The starting design is a nanobody (VHH) modelled against a cytoplasmic protein from the Terrabacteria group, and it sits on the target using all three CDR loops and a little of its framework. Whenever a design is said here to bind better or worse, that verdict comes from a computed assessment of a predicted structure, and nothing has been measured.

The target sequence, which may be a single domain of the protein, is: MPDDVREAHAHCGLNRGELTQSSVCGCFHCCSIFGPTQIRDWIDPAPEMAKATGTQGRTARCPRCGIDSVIGDRSGYPITPDFLAKMRTYWF

The starting nanobody sequence is: EVQLVESGGGLVQAGGSLRLSCAASGSISSNNEMGWYRQAPGKQRVVVASIDSGGEPRYSNSVKGRFTISRDNAKNTVYLQMNSLKPEDTAVYYCWLWRGLGRTYWGQGTQVTVSS

Modelled complex:
């Protein structure tokens, strides 16, 4: 359903809390599936602001491809190759 | 696609106030961050303030205590209330929106001029 794929995008930004509570995560750019502890890069849209305020980045970058297109199973959407590929087609 | 339209700029005397608005339209996810950068003549853009979709604001040190950022999620609009304006605040103010996927969207900019 295009609405599921469209709506799941809301979970790829500002998602540190949701991803750290997830059991499995996936990237819908490269379609890799991984555990949340494999996420090493967390970004902020205003990195100068994050540095000045001491805040952590709140959005994951995929540990394989580096794109901020990561969702977790806590989102309620399936973290499967098929669903990630459908998201890839719609968003990329 | 996302479009951003700024308004509210103008000429004001030092110590005065202005309120900037930026309305976003198009393909906007519920998880986003909006904010303001400014660019003074001959200088690079610098961050001013940001606010996430949950309403959490952040400010650069140069404007903290003088500027207030807020948003209306129903209208996808962000506001910047600028008080105690100084000539150093003179710049083009750019609205931006970030919704991930390697993209940040920018408005056309609105001029703010603070005379002494």
């Amino acid at each position: 359903m295009p609405d599921d794929v469209r709506e799941a995008h809301a979970h790829c930004g500002l998602n540190r809390g949701e991803l750290t509570q997830s059991s499995v995560c996936g990237c819908f750019h490269c379609c890799s599936i991984f555990g949340p502890t494999q996420i090493r890069d967390w970004i902020d849209p205003a990195p100068e602001m994050a540095k000045a305020t001491g805040t952590q980045g709140r959005t994951a970058r995929c540990p394989r491809c580096g794109i901020d297109s990561v969702i977790g199973d806590r989102s309620g959407y399936p973290i499967t190759p098929d669903f990630l590929a459908k998201m890839r087609t719609y968003w990329f | 696609e996302v479009q951003l339209v700024e308004s509210g700029g103008g000429l004001v005397q030092a110590g005065g106030s202005l309120r900037l608005s930026c309305a976003a339209s198009g393909s906007i996810s519920s998880n986003n961050e909006m904010g303001w950068y400014r660019q003074a003549p001959g200088k690079q853009r610098v961050v001013v303030a940001s606010i996430d979709s949950g309403g959490e604001p952040r400010y650069s040190n140069s404007v903290k205590g003088r500027f207030t950022i807020s948003r209306d999620n129903a209208k996808n609009t962000v506001y910047l209330q600028m008080n105690s304006l100084k000539p150093e605040d003179t710049a083009v103010y750019y609205c931006w929106l970030w919704r991930g996927l390697g993209r940040t969207y920018w408005g056309q900019g609105t001029q703010v001029t603070v005379s002494s």

Residues are numbered sequentially along each chain, without an antibody numbering scheme. Both chains have an arginine at position 58, so keep track of which is meant.

In CDR3, the binder's L101 lies among the target's H9, F28, S69, W91 and F92, a largely aromatic cluster, while L101 and G102 make backbone hydrogen bonds to target D68. The binder's W96 packs against target P45 and A46, and its W98 against L14, P45 and T59. In CDR1, N31 hydrogen-bonds to the backbone of target A10 and G13.

The other side of the interface is charged. The binder's E33 and D52 form salt bridges with target R58, and E33 also touches target P45 and lies near the like-charged D44. The binder's own R58, in CDR2, pairs with target D44, hydrogen-bonds to T55 and leans on M49, close to the target's R58. Framework residue V47 rests against target E48 and M49. Each variant is built on the best design so far, called the reference, and compared with it.

The first variant combines R99E and G102S in CDR3, and it ranks better than the starting design. R99 only grazes target H9 and W91, and E99 just grazes H9. S102 keeps the backbone hydrogen bond that glycine makes to target D68, while the binder's R103 now packs against W91. Serine may steady the loop, or the charge reversal may let R103 settle, but the two effects cannot be separated. Both replacements enter the reference.

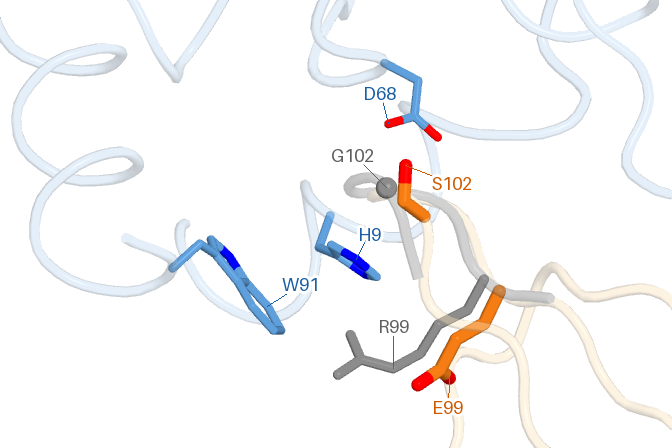
G102S and R99E near target H9, D68 and W91, with old side chains in gray, new ones in orange and target residues in blue. Each close-up shows one of several predicted models, with close polar atoms joined by dashes; the text counts only contacts that most of the models share.

N32Y, in CDR1, scores far below the reference. The asparagine has only a glancing contact with target L14, yet with tyrosine there the complex has no reliable predicted pose. The old contact does little to explain this. Perhaps the ring does not fit, or the asparagine helps shape the loop between N31 and E33.

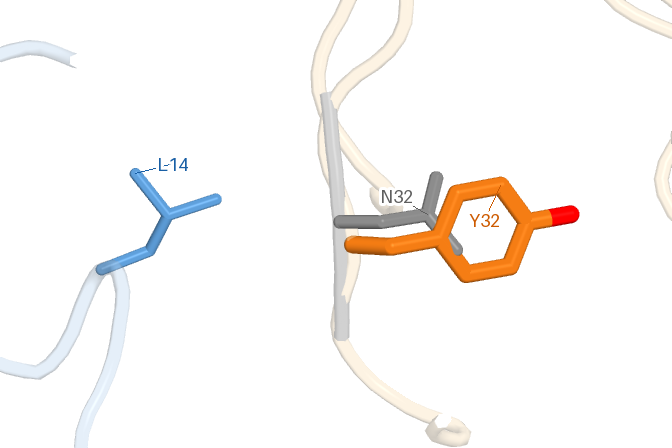
N32Y beside target L14.

With E33G in CDR1 and Y59R in CDR2, predicted affinity is much lower. Glycine removes the side chain that pairs with target R58 and touches P45, and arginine replaces a tyrosine that only skims target M49 and T53. No dependable pose remains. The lost salt bridge is the more obvious suspect, although either replacement could contribute.

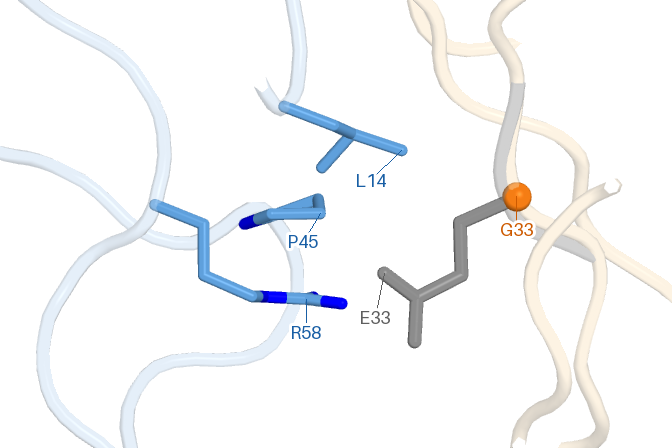
E33G with target L14, P45 and R58, the variant superimposed on the reference pose.

E33R on its own is predicted to be severely damaging, and the binder can no longer be placed with confidence. The glutamate has one unfavorable neighbor, target D44, and one favorable partner, target R58. An arginine could in principle pair with the first, but it would face the second with a like charge. The result suggests that pairing with target R58 matters more.

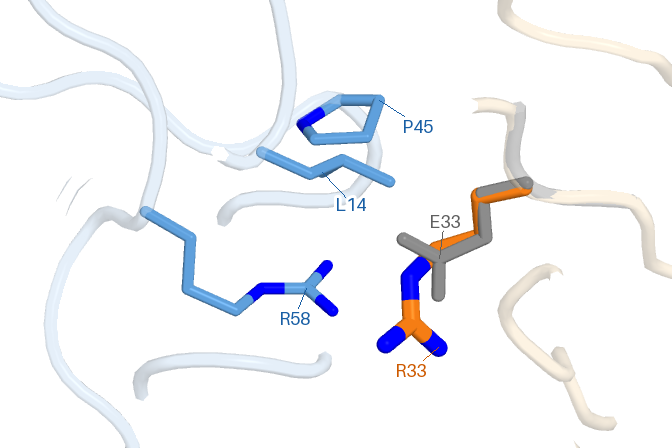
E33R with target L14, P45 and R58, the variant overlaid on the reference pose.

The next variant carries G54S in CDR2 and G100P in CDR3, and it ranks far better. Position 54 makes no stable target contact as either glycine or serine. G100 only brushes target D68, whereas P100 packs against A10 and G13. Some contacts disappear: binder E33 with target P45, W98 with T59, and the backbone hydrogen bond from L101 to D68.

Proline adds a small nonpolar surface and restricts the backbone, so it may hold CDR3 in a shape that suits the target. That makes it the likelier source of the gain, though a contribution from S54 cannot be excluded. Both replacements are carried forward.

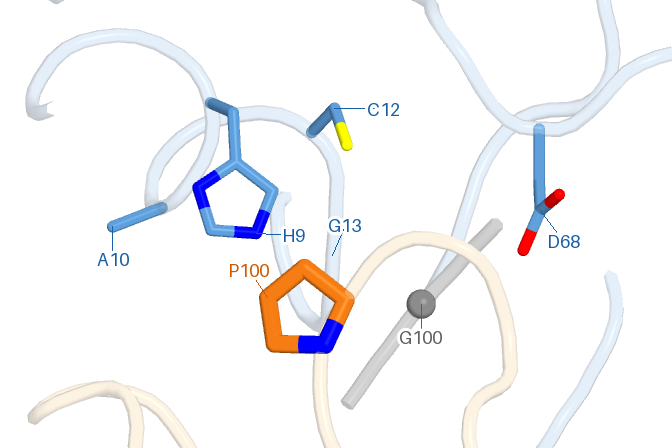
G100P among target H9, A10, C12, G13 and D68.

Pairing R58K with L101F gives a variant that scores far below this new reference. The binder's R58 contacts target D44, M49 and T55, and L101 nestles among H9, C12, F28, S69, W91 and F92. Both replacements look conservative, but lysine lacks arginine's flat, multiply hydrogen-bonding tip, and phenylalanine is larger and stiffer than leucine. With no trustworthy pose, this variant cannot tell us how the loss divides between them.

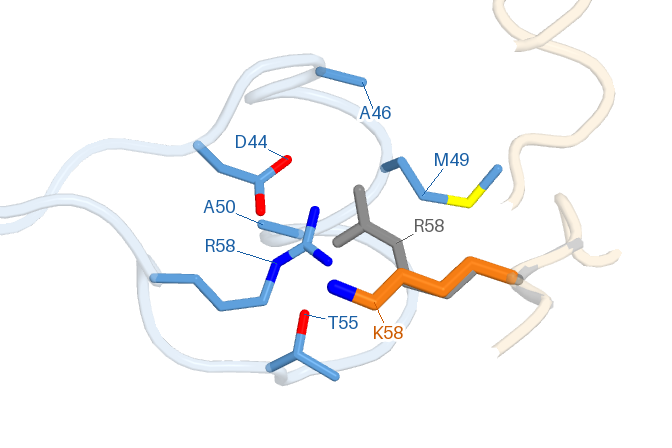
R58K with target D44, A46, M49, A50, T55 and R58, the variant superimposed on the reference pose.

E33R, now made on the reference containing P100, ranks far worse and yields no convincing pose. In this background the glutamate's only notable contact is its salt bridge to target R58. The improved design therefore still appears to depend on an acid here, or at least to reject a positive charge.

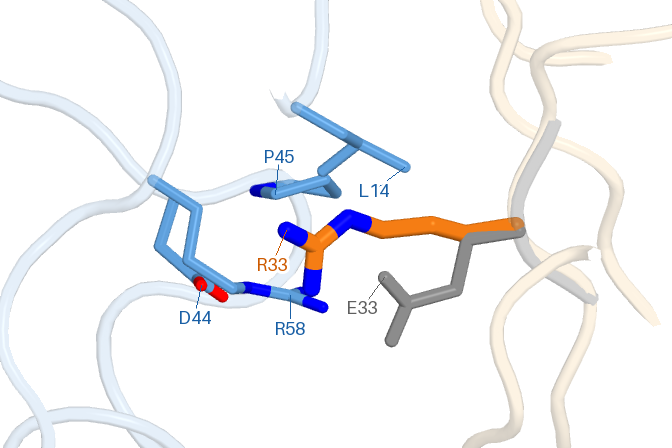
E33R with target L14, D44, P45 and R58, the variant placed on the reference pose.

For L101A, predicted affinity is far lower. Alanine still touches target S69 and makes backbone hydrogen bonds with D68, and the binder's P100 gains packing against C12. However, the methyl group does not reach H9, C12, F28, W91 or F92 as leucine does. The new contacts seem a poor exchange for a nonpolar side chain that fills this aromatic pocket.

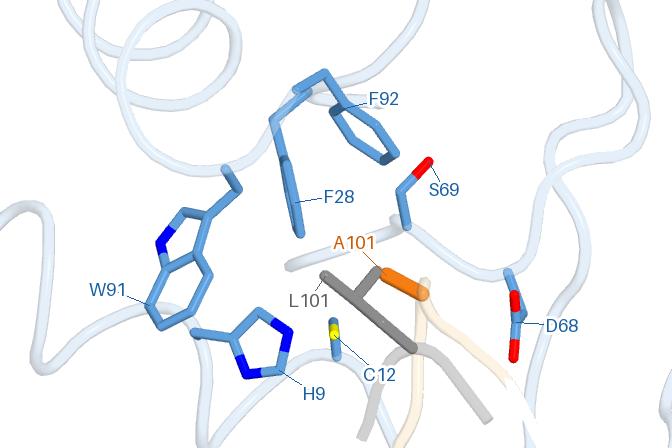
L101A with target H9, C12, F28, D68, S69, W91 and F92.

S50W and R58K, both in CDR2, are together predicted to be highly damaging. S50 sits at the very edge of contact with target M49, the same methionine that the binder's R58 leans on while it engages D44 and T55. The variant has no reliable pose. Tryptophan may crowd this corner, lysine may be a poor stand-in for arginine, or both.

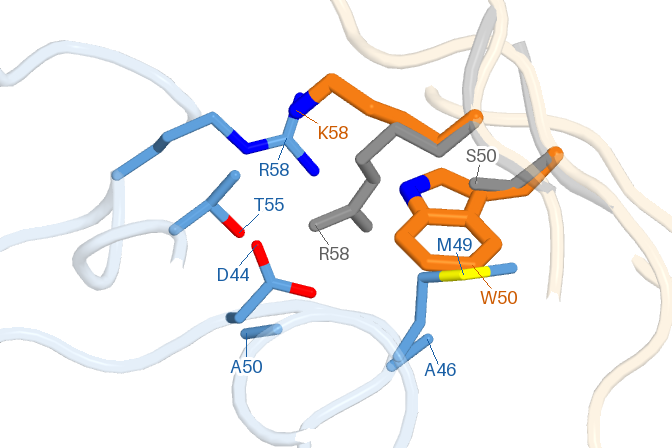
R58K and S50W with target D44, A46, M49, A50, T55 and R58, the variant overlaid on the reference pose.

The single replacement S50Y ranks worse than the reference. Tyrosine packs against target M49, which serine hardly reaches, and the binder's P100 gains contacts with H9 and C12. Meanwhile the binder's R58 loses its salt bridge to D44, its hydrogen bond to T55 and its own packing on M49. The ring seems to displace a more valuable neighbor, which is why a new contact should always be weighed against what changes around it.

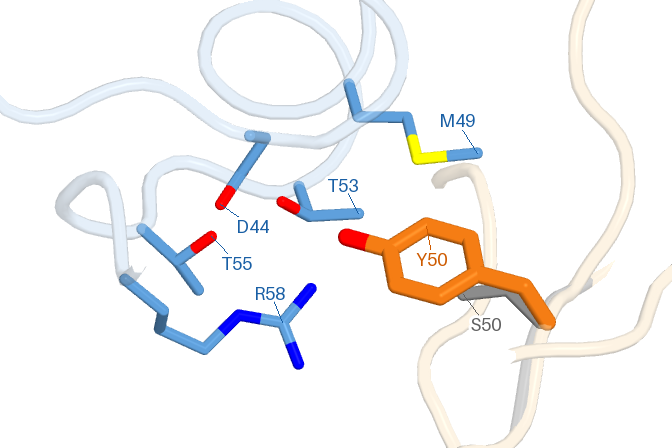
S50Y with target D44, M49, T53, T55 and R58.

L101F alone scores far below the reference. Phenylalanine touches the same target residues as leucine (H9, C12, F28, S69, W91 and F92), and the only other change is that the binder's E33 comes near the like-charged target D44. These contacts do not readily account for so large a drop. Taken with L101A, the result suggests a pocket that is particular about size and shape, with alanine too small and phenylalanine too bulky or rigid.

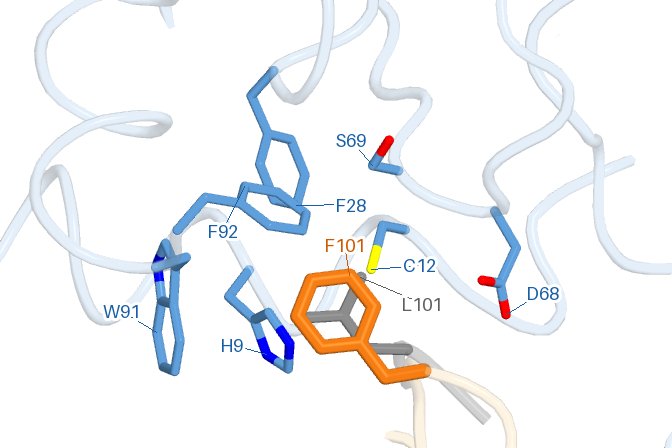
L101F with target H9, C12, F28, D68, S69, W91 and F92.

T104E, toward the end of CDR3, is predicted to be advantageous. Threonine has no persistent target contact, and glutamate only just reaches target P45. Elsewhere, the binder's P100 gains a backbone hydrogen bond to H9, while its R58 loses the hydrogen bond to T55 and W96 loses contact with A46. No direct interaction explains the gain, which may come from a small shift of the loop or from the added charge. E104 joins the reference.

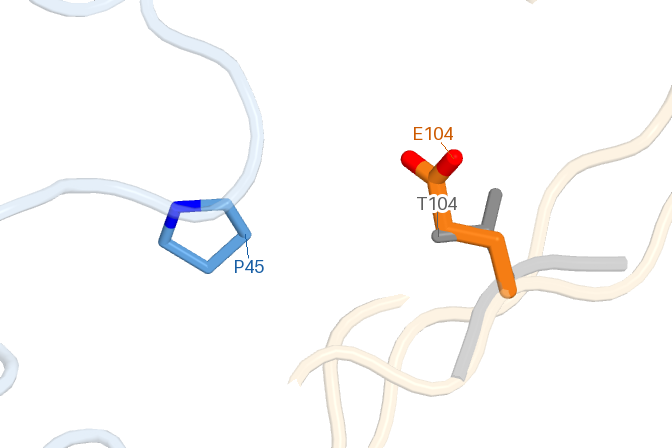
T104E near target P45.

Predicted affinity is much lower when W96Y and W98A are made together in CDR3. In the reference, W96 packs against target P45, and W98 covers G13, L14 and P45. Tyrosine offers a smaller ring and alanine none at all, and the complex loses any well-defined pose. Broad aromatic cover over this nonpolar patch probably matters, although the share of each tryptophan is unknown.

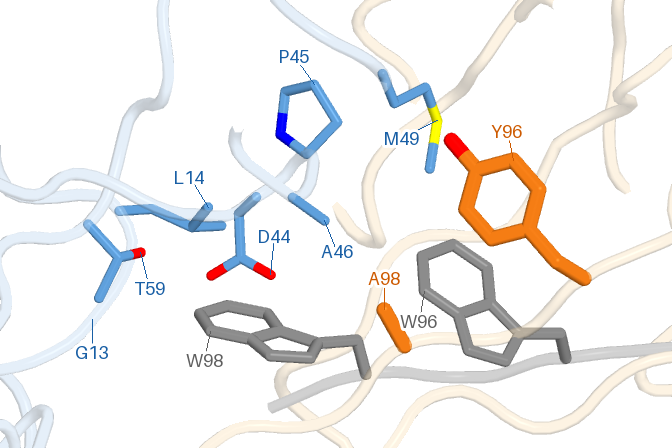
W98A and W96Y with target G13, L14, D44, P45, A46, M49 and T59.

R58P ranks far worse. The binder's arginine forms a salt bridge with target D44 and packs against M49, whereas proline makes no lasting contact with the target. Losing the arginine also removes its like-charge encounter with target R58, but any relief appears to be outweighed. Proline may distort the local backbone as well, so the loss need not be due to charge alone.

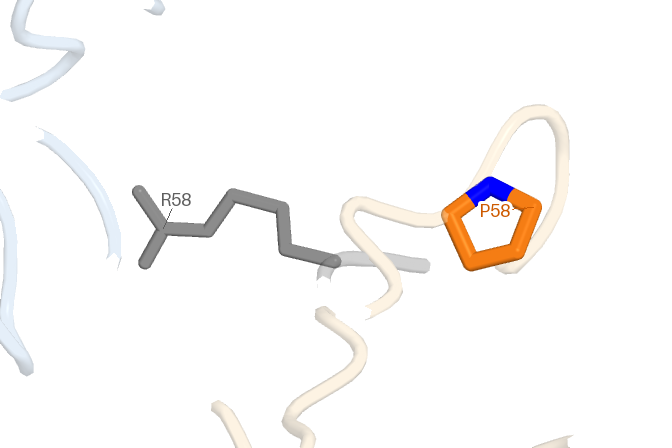
R58P, with the reference binder superimposed on the new pose and no target residue near enough to be drawn.

With P100L, the design scores far below the reference. Leucine packs against the same target residues as proline (H9, A10, C12 and G13) but lacks the backbone hydrogen bond to H9. The binder's W96 regains contact with target A46, while N31 loses its packing on A10, W98 on G13 and L101 on W91. These scattered losses suggest that the compact, rigid proline helps position its neighbors. This variant keeps S54, so it also shows that position 100 matters in its own right.

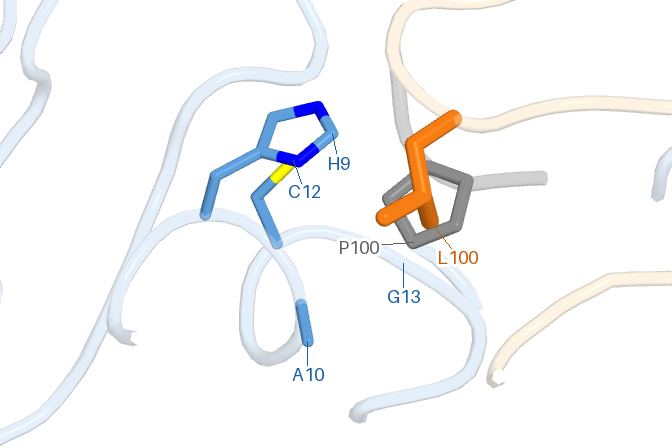
P100L with target H9, A10, C12 and G13.

The combination of E33I and L101G is predicted to be very damaging. Isoleucine cannot form the salt bridge to target R58, and glycine has no side chain to put into the pocket around F28, W91 and F92. No credible pose is found. Both sides of the interface are stripped at once, so neither replacement can be assigned the whole loss.

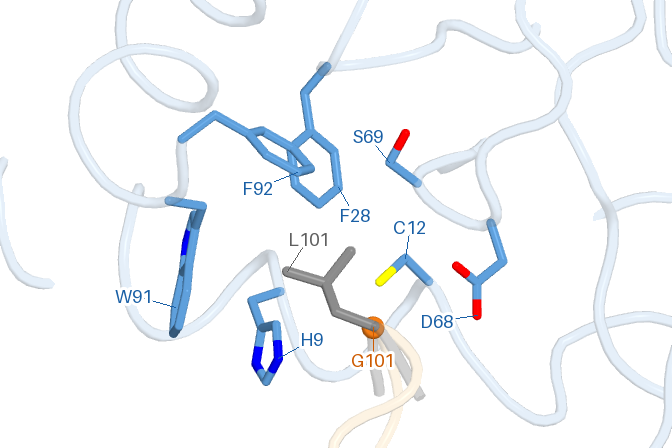
L101G with target H9, C12, F28, D68, S69, W91 and F92, the variant superimposed on the reference pose.

S29F in CDR1, made together with L101G, ranks worse than the reference. S29 only skims target H9 and A10, whereas F29 packs against both and against W91. G101 leaves the pocket, keeping only faint contact with H9, C12 and D68. The binder's N31 also loses its packing on A10, and P100 loses its packing and hydrogen bond with H9. The drop is milder than in the other variants at position 101, so F29 may partly compensate, but it is never tested alone.

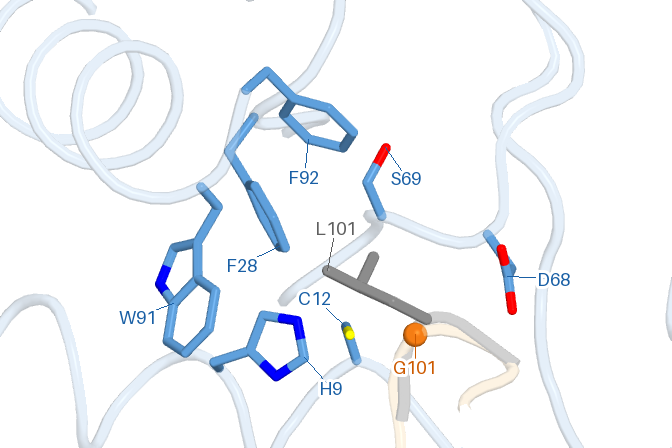
L101G with target H9, C12, F28, D68, S69, W91 and F92.

The best design overall is the reference established by T104E, which carries G54S, R99E, G100P, G102S and T104E. It ranks far better than the starting design, and its interface is predicted with confidence.

Its sequence is: EVQLVESGGGLVQAGGSLRLSCAASGSISSNNEMGWYRQAPGKQRVVVASIDSSGEPRYSNSVKGRFTISRDNAKNTVYLQMNSLKPEDTAVYYCWLWEPLSREYWGQGTQVTVSS

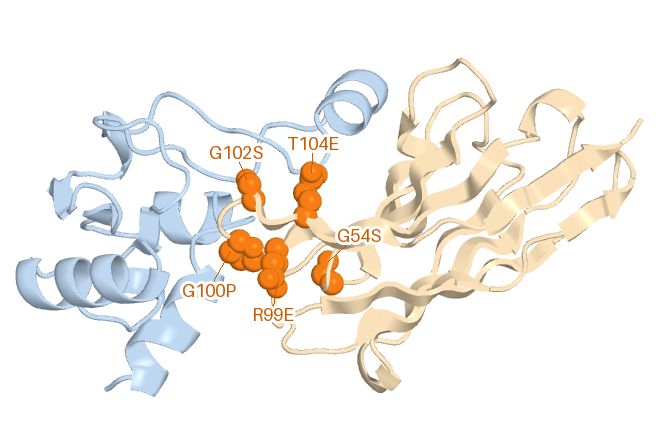
The whole final complex, with the target in pale blue, the binder in pale orange and side chains that differ from the start as orange spheres.

Against this target, the predictions favor a CDR3 that fits closely. Leucine at binder position 101 suits the pocket formed by target H9, C12, F28, S69, W91 and F92, and proline at 100 suits the adjoining surface of H9, A10, C12 and G13. Next to them, S102 hydrogen-bonds to target D68. The tryptophans at 96 and 98 are best kept as a pair over target G13, L14 and P45. N31 holds its hydrogen bonds to the target backbone in the final model, though it is never varied.

On the charged side, the predictions favor an acid at binder position 33, working with D52 to engage target R58, and an arginine at binder position 58 that reaches target D44 and M49. The glutamates at 99 and 104 and the serine at 54 belong to the best design but have no clear direct role in contact. The predictions disfavor a positive charge at 33, large aromatic rings at 32 or 50, leucine at 100, proline at 58, and either shrinking L101 or enlarging it to phenylalanine.